Interviewer: What is the target?

Designer: An acetyltransferase from Bacteroidota, possibly just one domain of it. The site spans strands and loops, and the binder is an antibody Fv. All structures and binding changes here come from computer prediction, not lab measurement.

Interviewer: The target sequence is: MKCGANTLITDSDWHLEDARTGKPQPIVIEDNVWLGVNVTVLKGVRIGANSVIGAHSLVVKDIPANVIAAGNPCKVIKAL

The starting binder is: VH: DVQLQESGPSLVKPSQTLSLTCSVTGDSITSDTWSWIRKFPGNRLEYMGYVNFEGGTYYNPSLKSRISITRDTSKNQYYLDLNSVTTEDTATYYCANYLQGYWGQGTLVTVSA VL: DIVLTQSPATLSVTPGNSVSLSCRASQSGLIFVHWYQQKSHESPRLLIKASDDRASGIPSRFSGSGSGTDFTLSINSVETEDFGMYFCQQFLFMPPTFGGGTKLEIK

What does the site offer?

Designer: The target presents hydrophobic side chains, including Trp34, Val52, Ile68 and Ile77, polar His56 and Asn72, and positively charged Lys75 and Lys78. Numbering runs sequentially along each chain, not by an antibody scheme. Each trial is compared with the parent sequence, the best design so far.

Interviewer: Would heavy-chain Tyr50 to Trp with light-chain Leu92 to Val be preferred over the parent sequence?

Designer: No, the parent is predicted to bind better. Trp50 rests against the target's Asn72, giving up tyrosine's hydrogen bond to His56. Val92 keeps the backbone hydrogen bond to the target's Ala55 but touches Trp34 instead of Val52. Either mutation could be responsible.

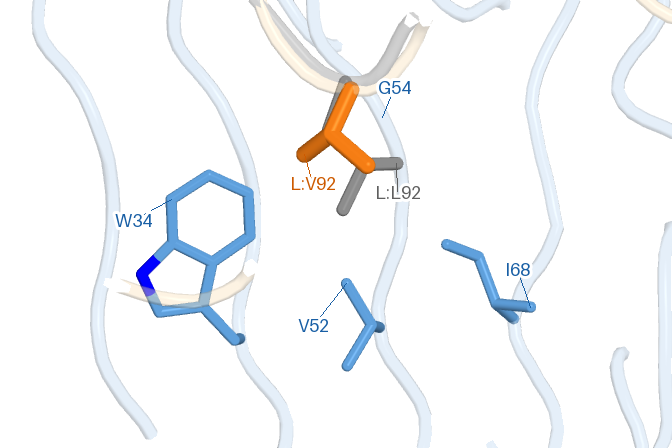
Light-chain Leu92 to Val near Trp34, Val52 and Ile68, with the old side chain gray, the new one orange and target residues blue. Here and below, any dashes link polar atoms that lie close in one sampled model; the discussion ignores those that don't recur across predictions.

Interviewer: What would you expect from heavy-chain Thr33 to Gly with light-chain Asp52 to Arg?

Designer: Expect much weaker binding. Gly33 loses threonine's hydrogen bond to the backbone of the target's Asn72. Arg52 replaces a salt bridge to the target's Lys78 with a nearby positive charge, which probably repels it.

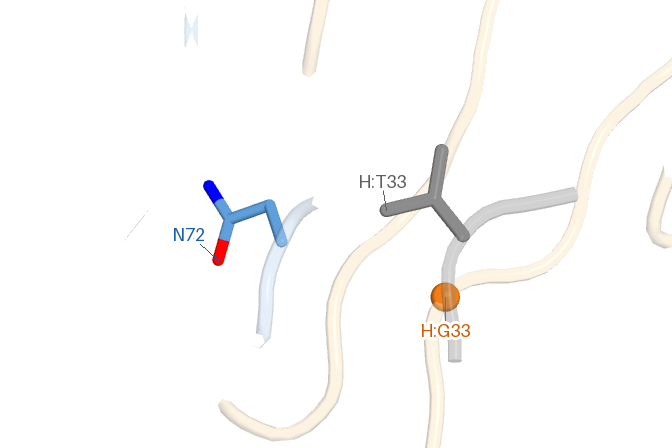
Heavy-chain Thr33 to Gly beside the target's Asn72.

Interviewer: Does light-chain Leu92 to Met hurt binding?

Designer: Yes, in the prediction. Methionine keeps leucine's contacts and also reaches the target's Gly54 and Ile68. Elsewhere, heavy-chain Tyr50 loses its bond to His56, while heavy-chain Asn52 gains one to Asn72. These contacts don't clearly explain the decline.

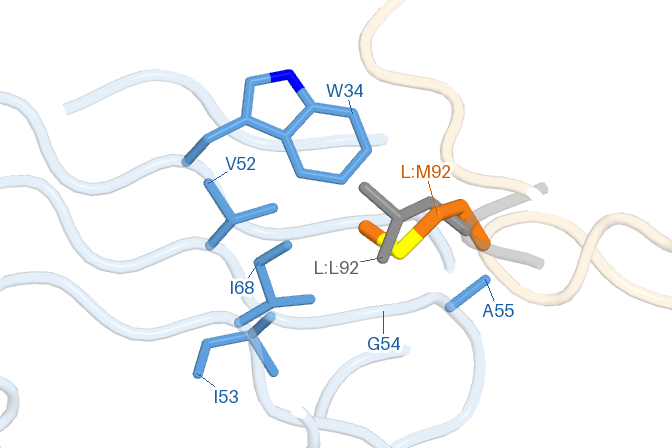
Light-chain Leu92 to Met near the target's Val52, Gly54 and Ile68.

Interviewer: What happens to affinity with light-chain Leu92 to Trp?

Designer: Predicted affinity falls. The large ring spreads from Val52 onto the target's Trp34, Gly36, Ile53 and Gly54, but the backbone bond to Ala55 disappears. Heavy-chain Tyr50 and Tyr58 both lose the target's His56, suggesting that the bulk shifts the binder.

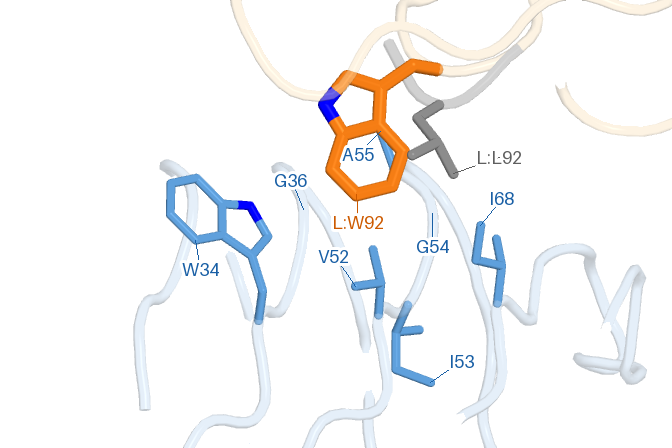
Light-chain Leu92 to Trp among the target's Trp34, Val52, Gly54 and Ala55.

Interviewer: Would heavy-chain Glu54 to Ser with heavy-chain Leu99 to Ile be preferred?

Designer: No, neither design is predicted to bind better, so the parent stays. Glu54 only grazes the target's Leu58, and serine makes no lasting contact. Ile99, similar to leucine in size and greasiness, covers the same target residues, Ala70 and Ile77.

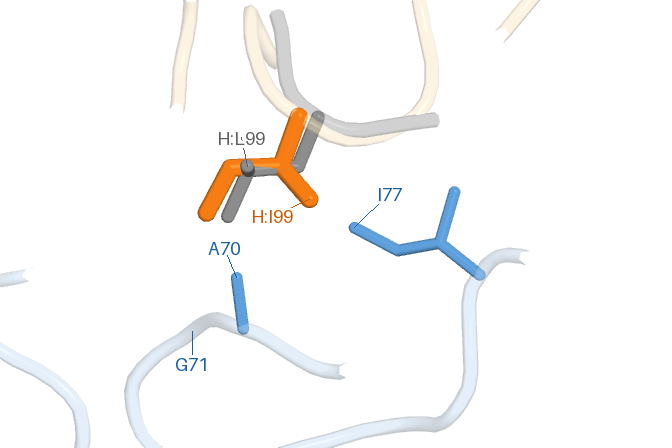
Heavy-chain Leu99 to Ile against the target's Ala70 and Ile77.

Interviewer: What would you expect from heavy-chain Asn52 to Ser with light-chain Met94 to Phe?

Designer: Expect stronger binding, probably, and both mutations join the parent sequence. The smaller Ser52 mostly withdraws from the target's Asn72. Met94 touches the target's Ala55 and His56, whereas Phe94 meets only His56. Ring against ring may be a better fit, though this trial can't separate the mutations.

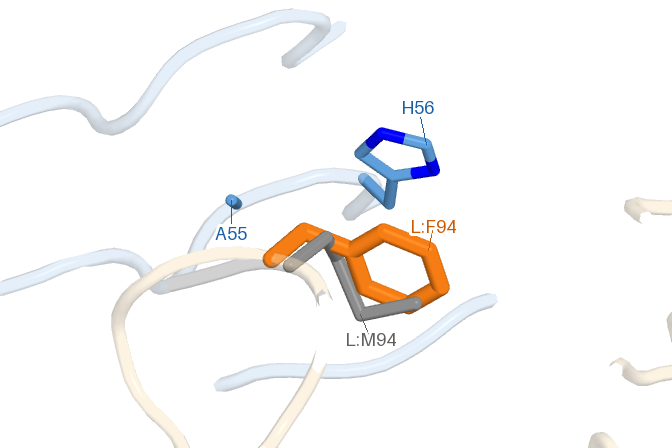
Light-chain Met94 to Phe near the target's Ala55 and His56.

Interviewer: Does heavy-chain Ser31 to Asn hurt?

Designer: No, predicted binding is essentially unchanged, and serine stays. This CDR-H1 position bonds to the target's Lys75 through its backbone, which asparagine does too.

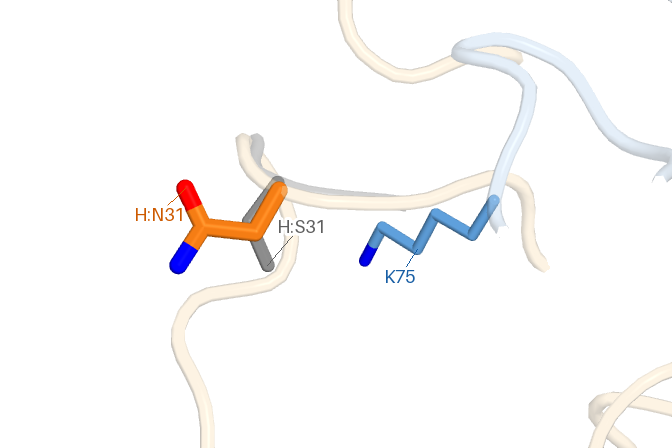
Heavy-chain Ser31 to Asn beside the target's Lys75.

Interviewer: What happens with heavy-chain Leu99 to Asp and light-chain Phe94 to Leu?

Designer: Predicted affinity falls sharply, and the binder can't be placed reliably, so new contacts are unknown. Asp99 would put a charge where leucine meets the target's nonpolar Ala70, a plausible cost. Leu94 also removes the ring beside the target's His56.

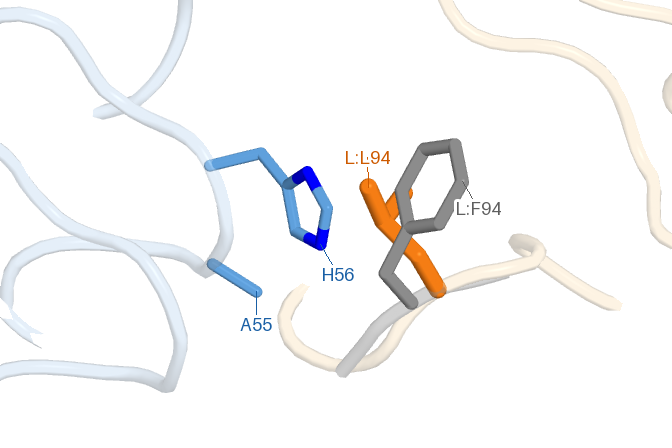
Light-chain Phe94 to Leu near the target's Ala55 and His56.

Interviewer: Would light-chain Asp52 to Asn with light-chain Leu92 to Phe be preferred?

Designer: No, the parent is predicted to bind far better. Asn52 reduces the salt bridge with the target's Lys78 to a hydrogen bond. Phe92 keeps the Ala55 bond but spreads onto the target's Trp34, while light-chain Phe93 loses its contact there. Lost charge and crowding may both contribute.

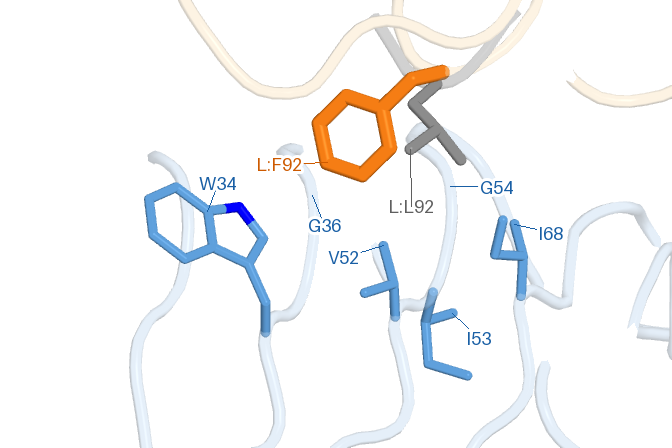
Light-chain Leu92 to Phe among the target's Trp34, Val52 and Gly54.

Interviewer: What would you expect from light-chain Phe32 to Leu with light-chain Leu92 to Asn?

Designer: Expect much weaker binding, with no trustworthy model of the complex. In the parent, Phe32 covers the target's Ile68 and Leu80, and Leu92 covers Val52. Shrinking one and making the other polar probably leaves this hydrophobic surface poorly matched.

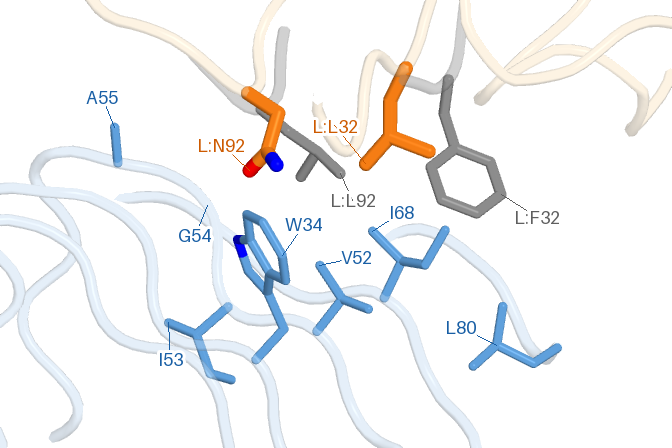
Light-chain Leu92 to Asn and Phe32 to Leu near the target's Val52, Ile68 and Leu80.

Interviewer: Does light-chain Ala50 to Glu with light-chain Leu92 to Met hurt?

Designer: Yes, badly in the prediction, and the binding orientation becomes uncertain. Ala50 sits against the target's Lys78 and bonds to it through the backbone. Met92 alone cost less in the earlier parent, so glutamate probably adds harm despite its complementary charge, perhaps for lack of room.

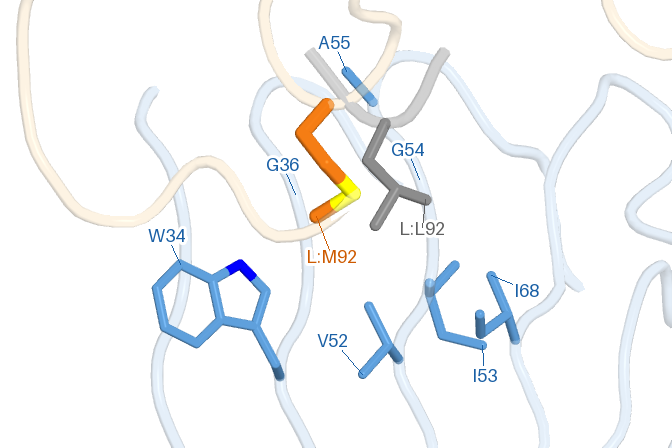
Light-chain Leu92 to Met near the target's Trp34, Val52 and Ala55.

Interviewer: What happens with heavy-chain Thr33 to Ile?

Designer: Predicted affinity falls steeply, and no dependable placement emerges. Isoleucine is branched like threonine but lacks its hydroxyl, so the hydrogen bond to the backbone of the target's Asn72 is the likely loss.

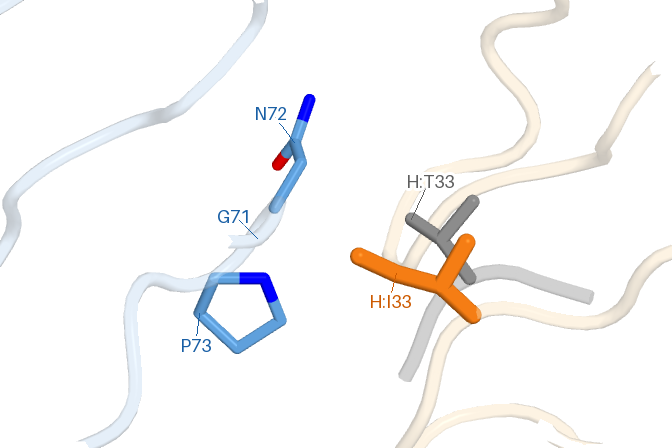
Heavy-chain Thr33 to Ile, laid onto the earlier design's pose, near the target's Gly71, Asn72 and Pro73.

Interviewer: Would light-chain Leu30 to Met be preferred?

Designer: Yes, it is predicted to bind better, and it carries forward. Both side chains lie against the target's Trp34 and Val52, so the contacts alone don't explain the gain. Flexible methionine may settle more closely on the tryptophan ring.

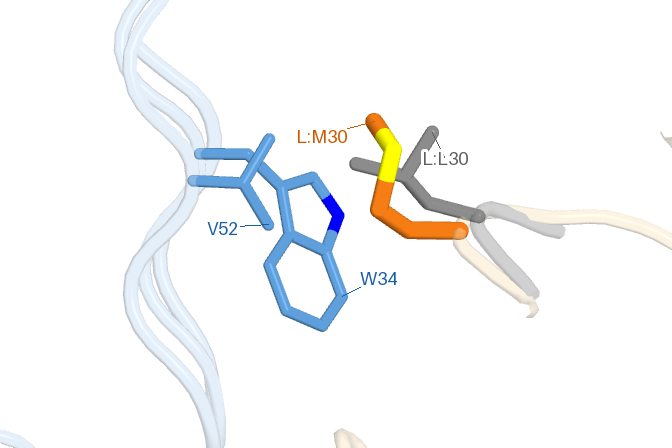
Light-chain Leu30 to Met against the target's Trp34 and Val52.

Interviewer: What would you expect from heavy-chain Thr33 to Gln with light-chain Phe32 to Tyr?

Designer: Expect stronger binding, probably, and both enter the parent sequence. Gln33 preserves the hydrogen bond to the target's Asn72 backbone, and Tyr32 still covers its Ile68 and Leu80. In the heavy chain, Phe53 gains a backbone bond with Asn72, Ser52 closes on that residue, and Asp32 presses against Lys75, although Tyr50 loses its His56 bond. That closer seating may explain the gain, but neither mutation can be credited alone.

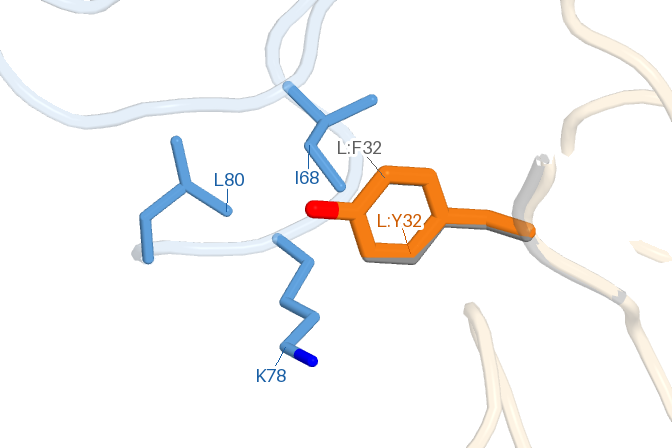
Light-chain Phe32 to Tyr near the target's Ile68, Lys78 and Leu80.

Interviewer: Does heavy-chain Leu99 to Phe with light-chain Phe94 to Met hurt?

Designer: Yes, it is predicted to. Phe99 adds the target's Gly71 to leucine's Ala70 and Ile77 contacts, and Met94 regains Ala55 alongside His56. The extra contacts don't compensate for whatever is lost, perhaps a comfortable fit at 99 or the ring at 94.

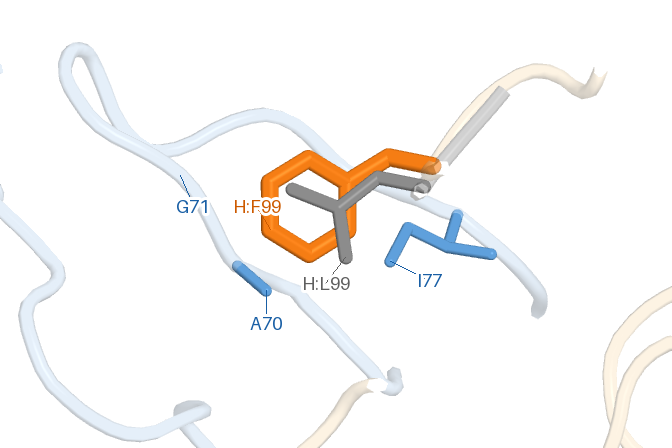
Heavy-chain Leu99 to Phe against the target's Ala70, Gly71 and Ile77.

Interviewer: What happens with light-chain Phe93 to Tyr?

Designer: Predicted affinity holds steady, so phenylalanine stays. Either ring rests on the target's Trp34, and the added hydroxyl finds no apparent partner.

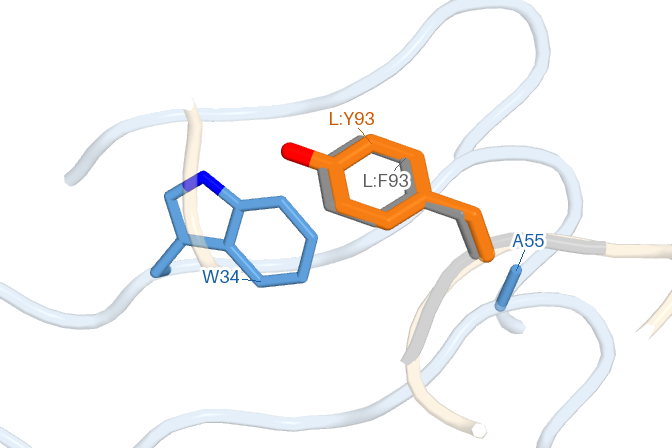
Light-chain Phe93 to Tyr near the target's Trp34 and Ala55.

Interviewer: Would heavy-chain Ser31 to Asp be preferred?

Designer: No, neither is predicted to bind better, and serine remains. Aspartate keeps the backbone bond to the target's Lys75 without forming a salt bridge. Neighboring heavy-chain Asp32 already supplies one.

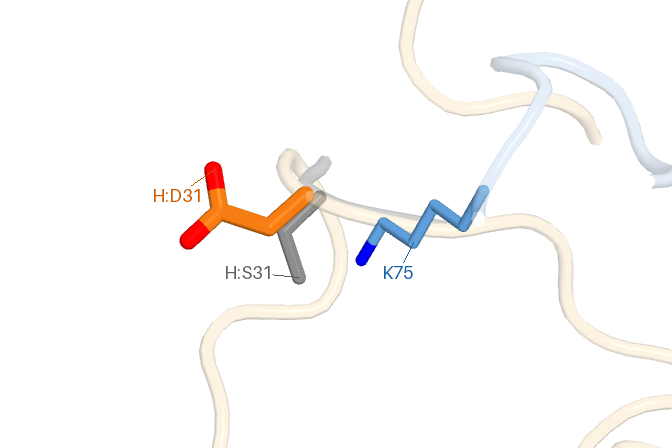
Heavy-chain Ser31 to Asp beside the target's Lys75.

Interviewer: Which design is best overall?

Designer: The one carrying heavy-chain Thr33 to Gln and Asn52 to Ser, with light-chain Leu30 to Met, Phe32 to Tyr and Met94 to Phe. It is predicted to bind far better than the start, with a confidently modelled interface.

Its sequence is: VH: DVQLQESGPSLVKPSQTLSLTCSVTGDSITSDQWSWIRKFPGNRLEYMGYVSFEGGTYYNPSLKSRISITRDTSKNQYYLDLNSVTTEDTATYYCANYLQGYWGQGTLVTVSA VL: DIVLTQSPATLSVTPGNSVSLSCRASQSGMIYVHWYQQKSHESPRLLIKASDDRASGIPSRFSGSGSGTDFTLSINSVETEDFGMYFCQQFLFFPPTFGGGTKLEIK

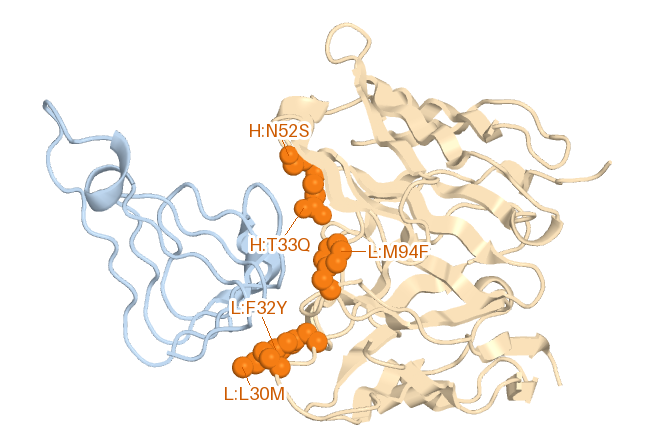
The final complex, with the target pale blue, the binder pale orange and side chains that differ from the start as orange spheres.

Interviewer: So what does this target want from a binder?

Designer: The predictions favor well-fitted cover for its hydrophobic surface: light-chain Met30 and an aromatic at 93 on Trp34, light-chain Tyr32 on Ile68 and Leu80, and leucine or isoleucine at heavy-chain 99 on Ala70 and Ile77. Light-chain 92 does best as leucine, with its backbone bonded to Ala55, and light-chain 94 seems to favor phenylalanine against His56.

For polar contacts, they favor a hydrogen-bonding side chain at heavy-chain 33 for the target's Asn72 backbone, and retaining heavy-chain Asp32 and light-chain Asp52 opposite Lys75 and Lys78. Heavy-chain 31 tolerates serine, asparagine or aspartate.

They disfavor bulk at light-chain 92 and isoleucine at heavy-chain 33. Less certainly, since these mutations come in pairs, they argue against charge at heavy-chain 99, glutamate at light-chain 50 and removing the negative charge at light-chain 52.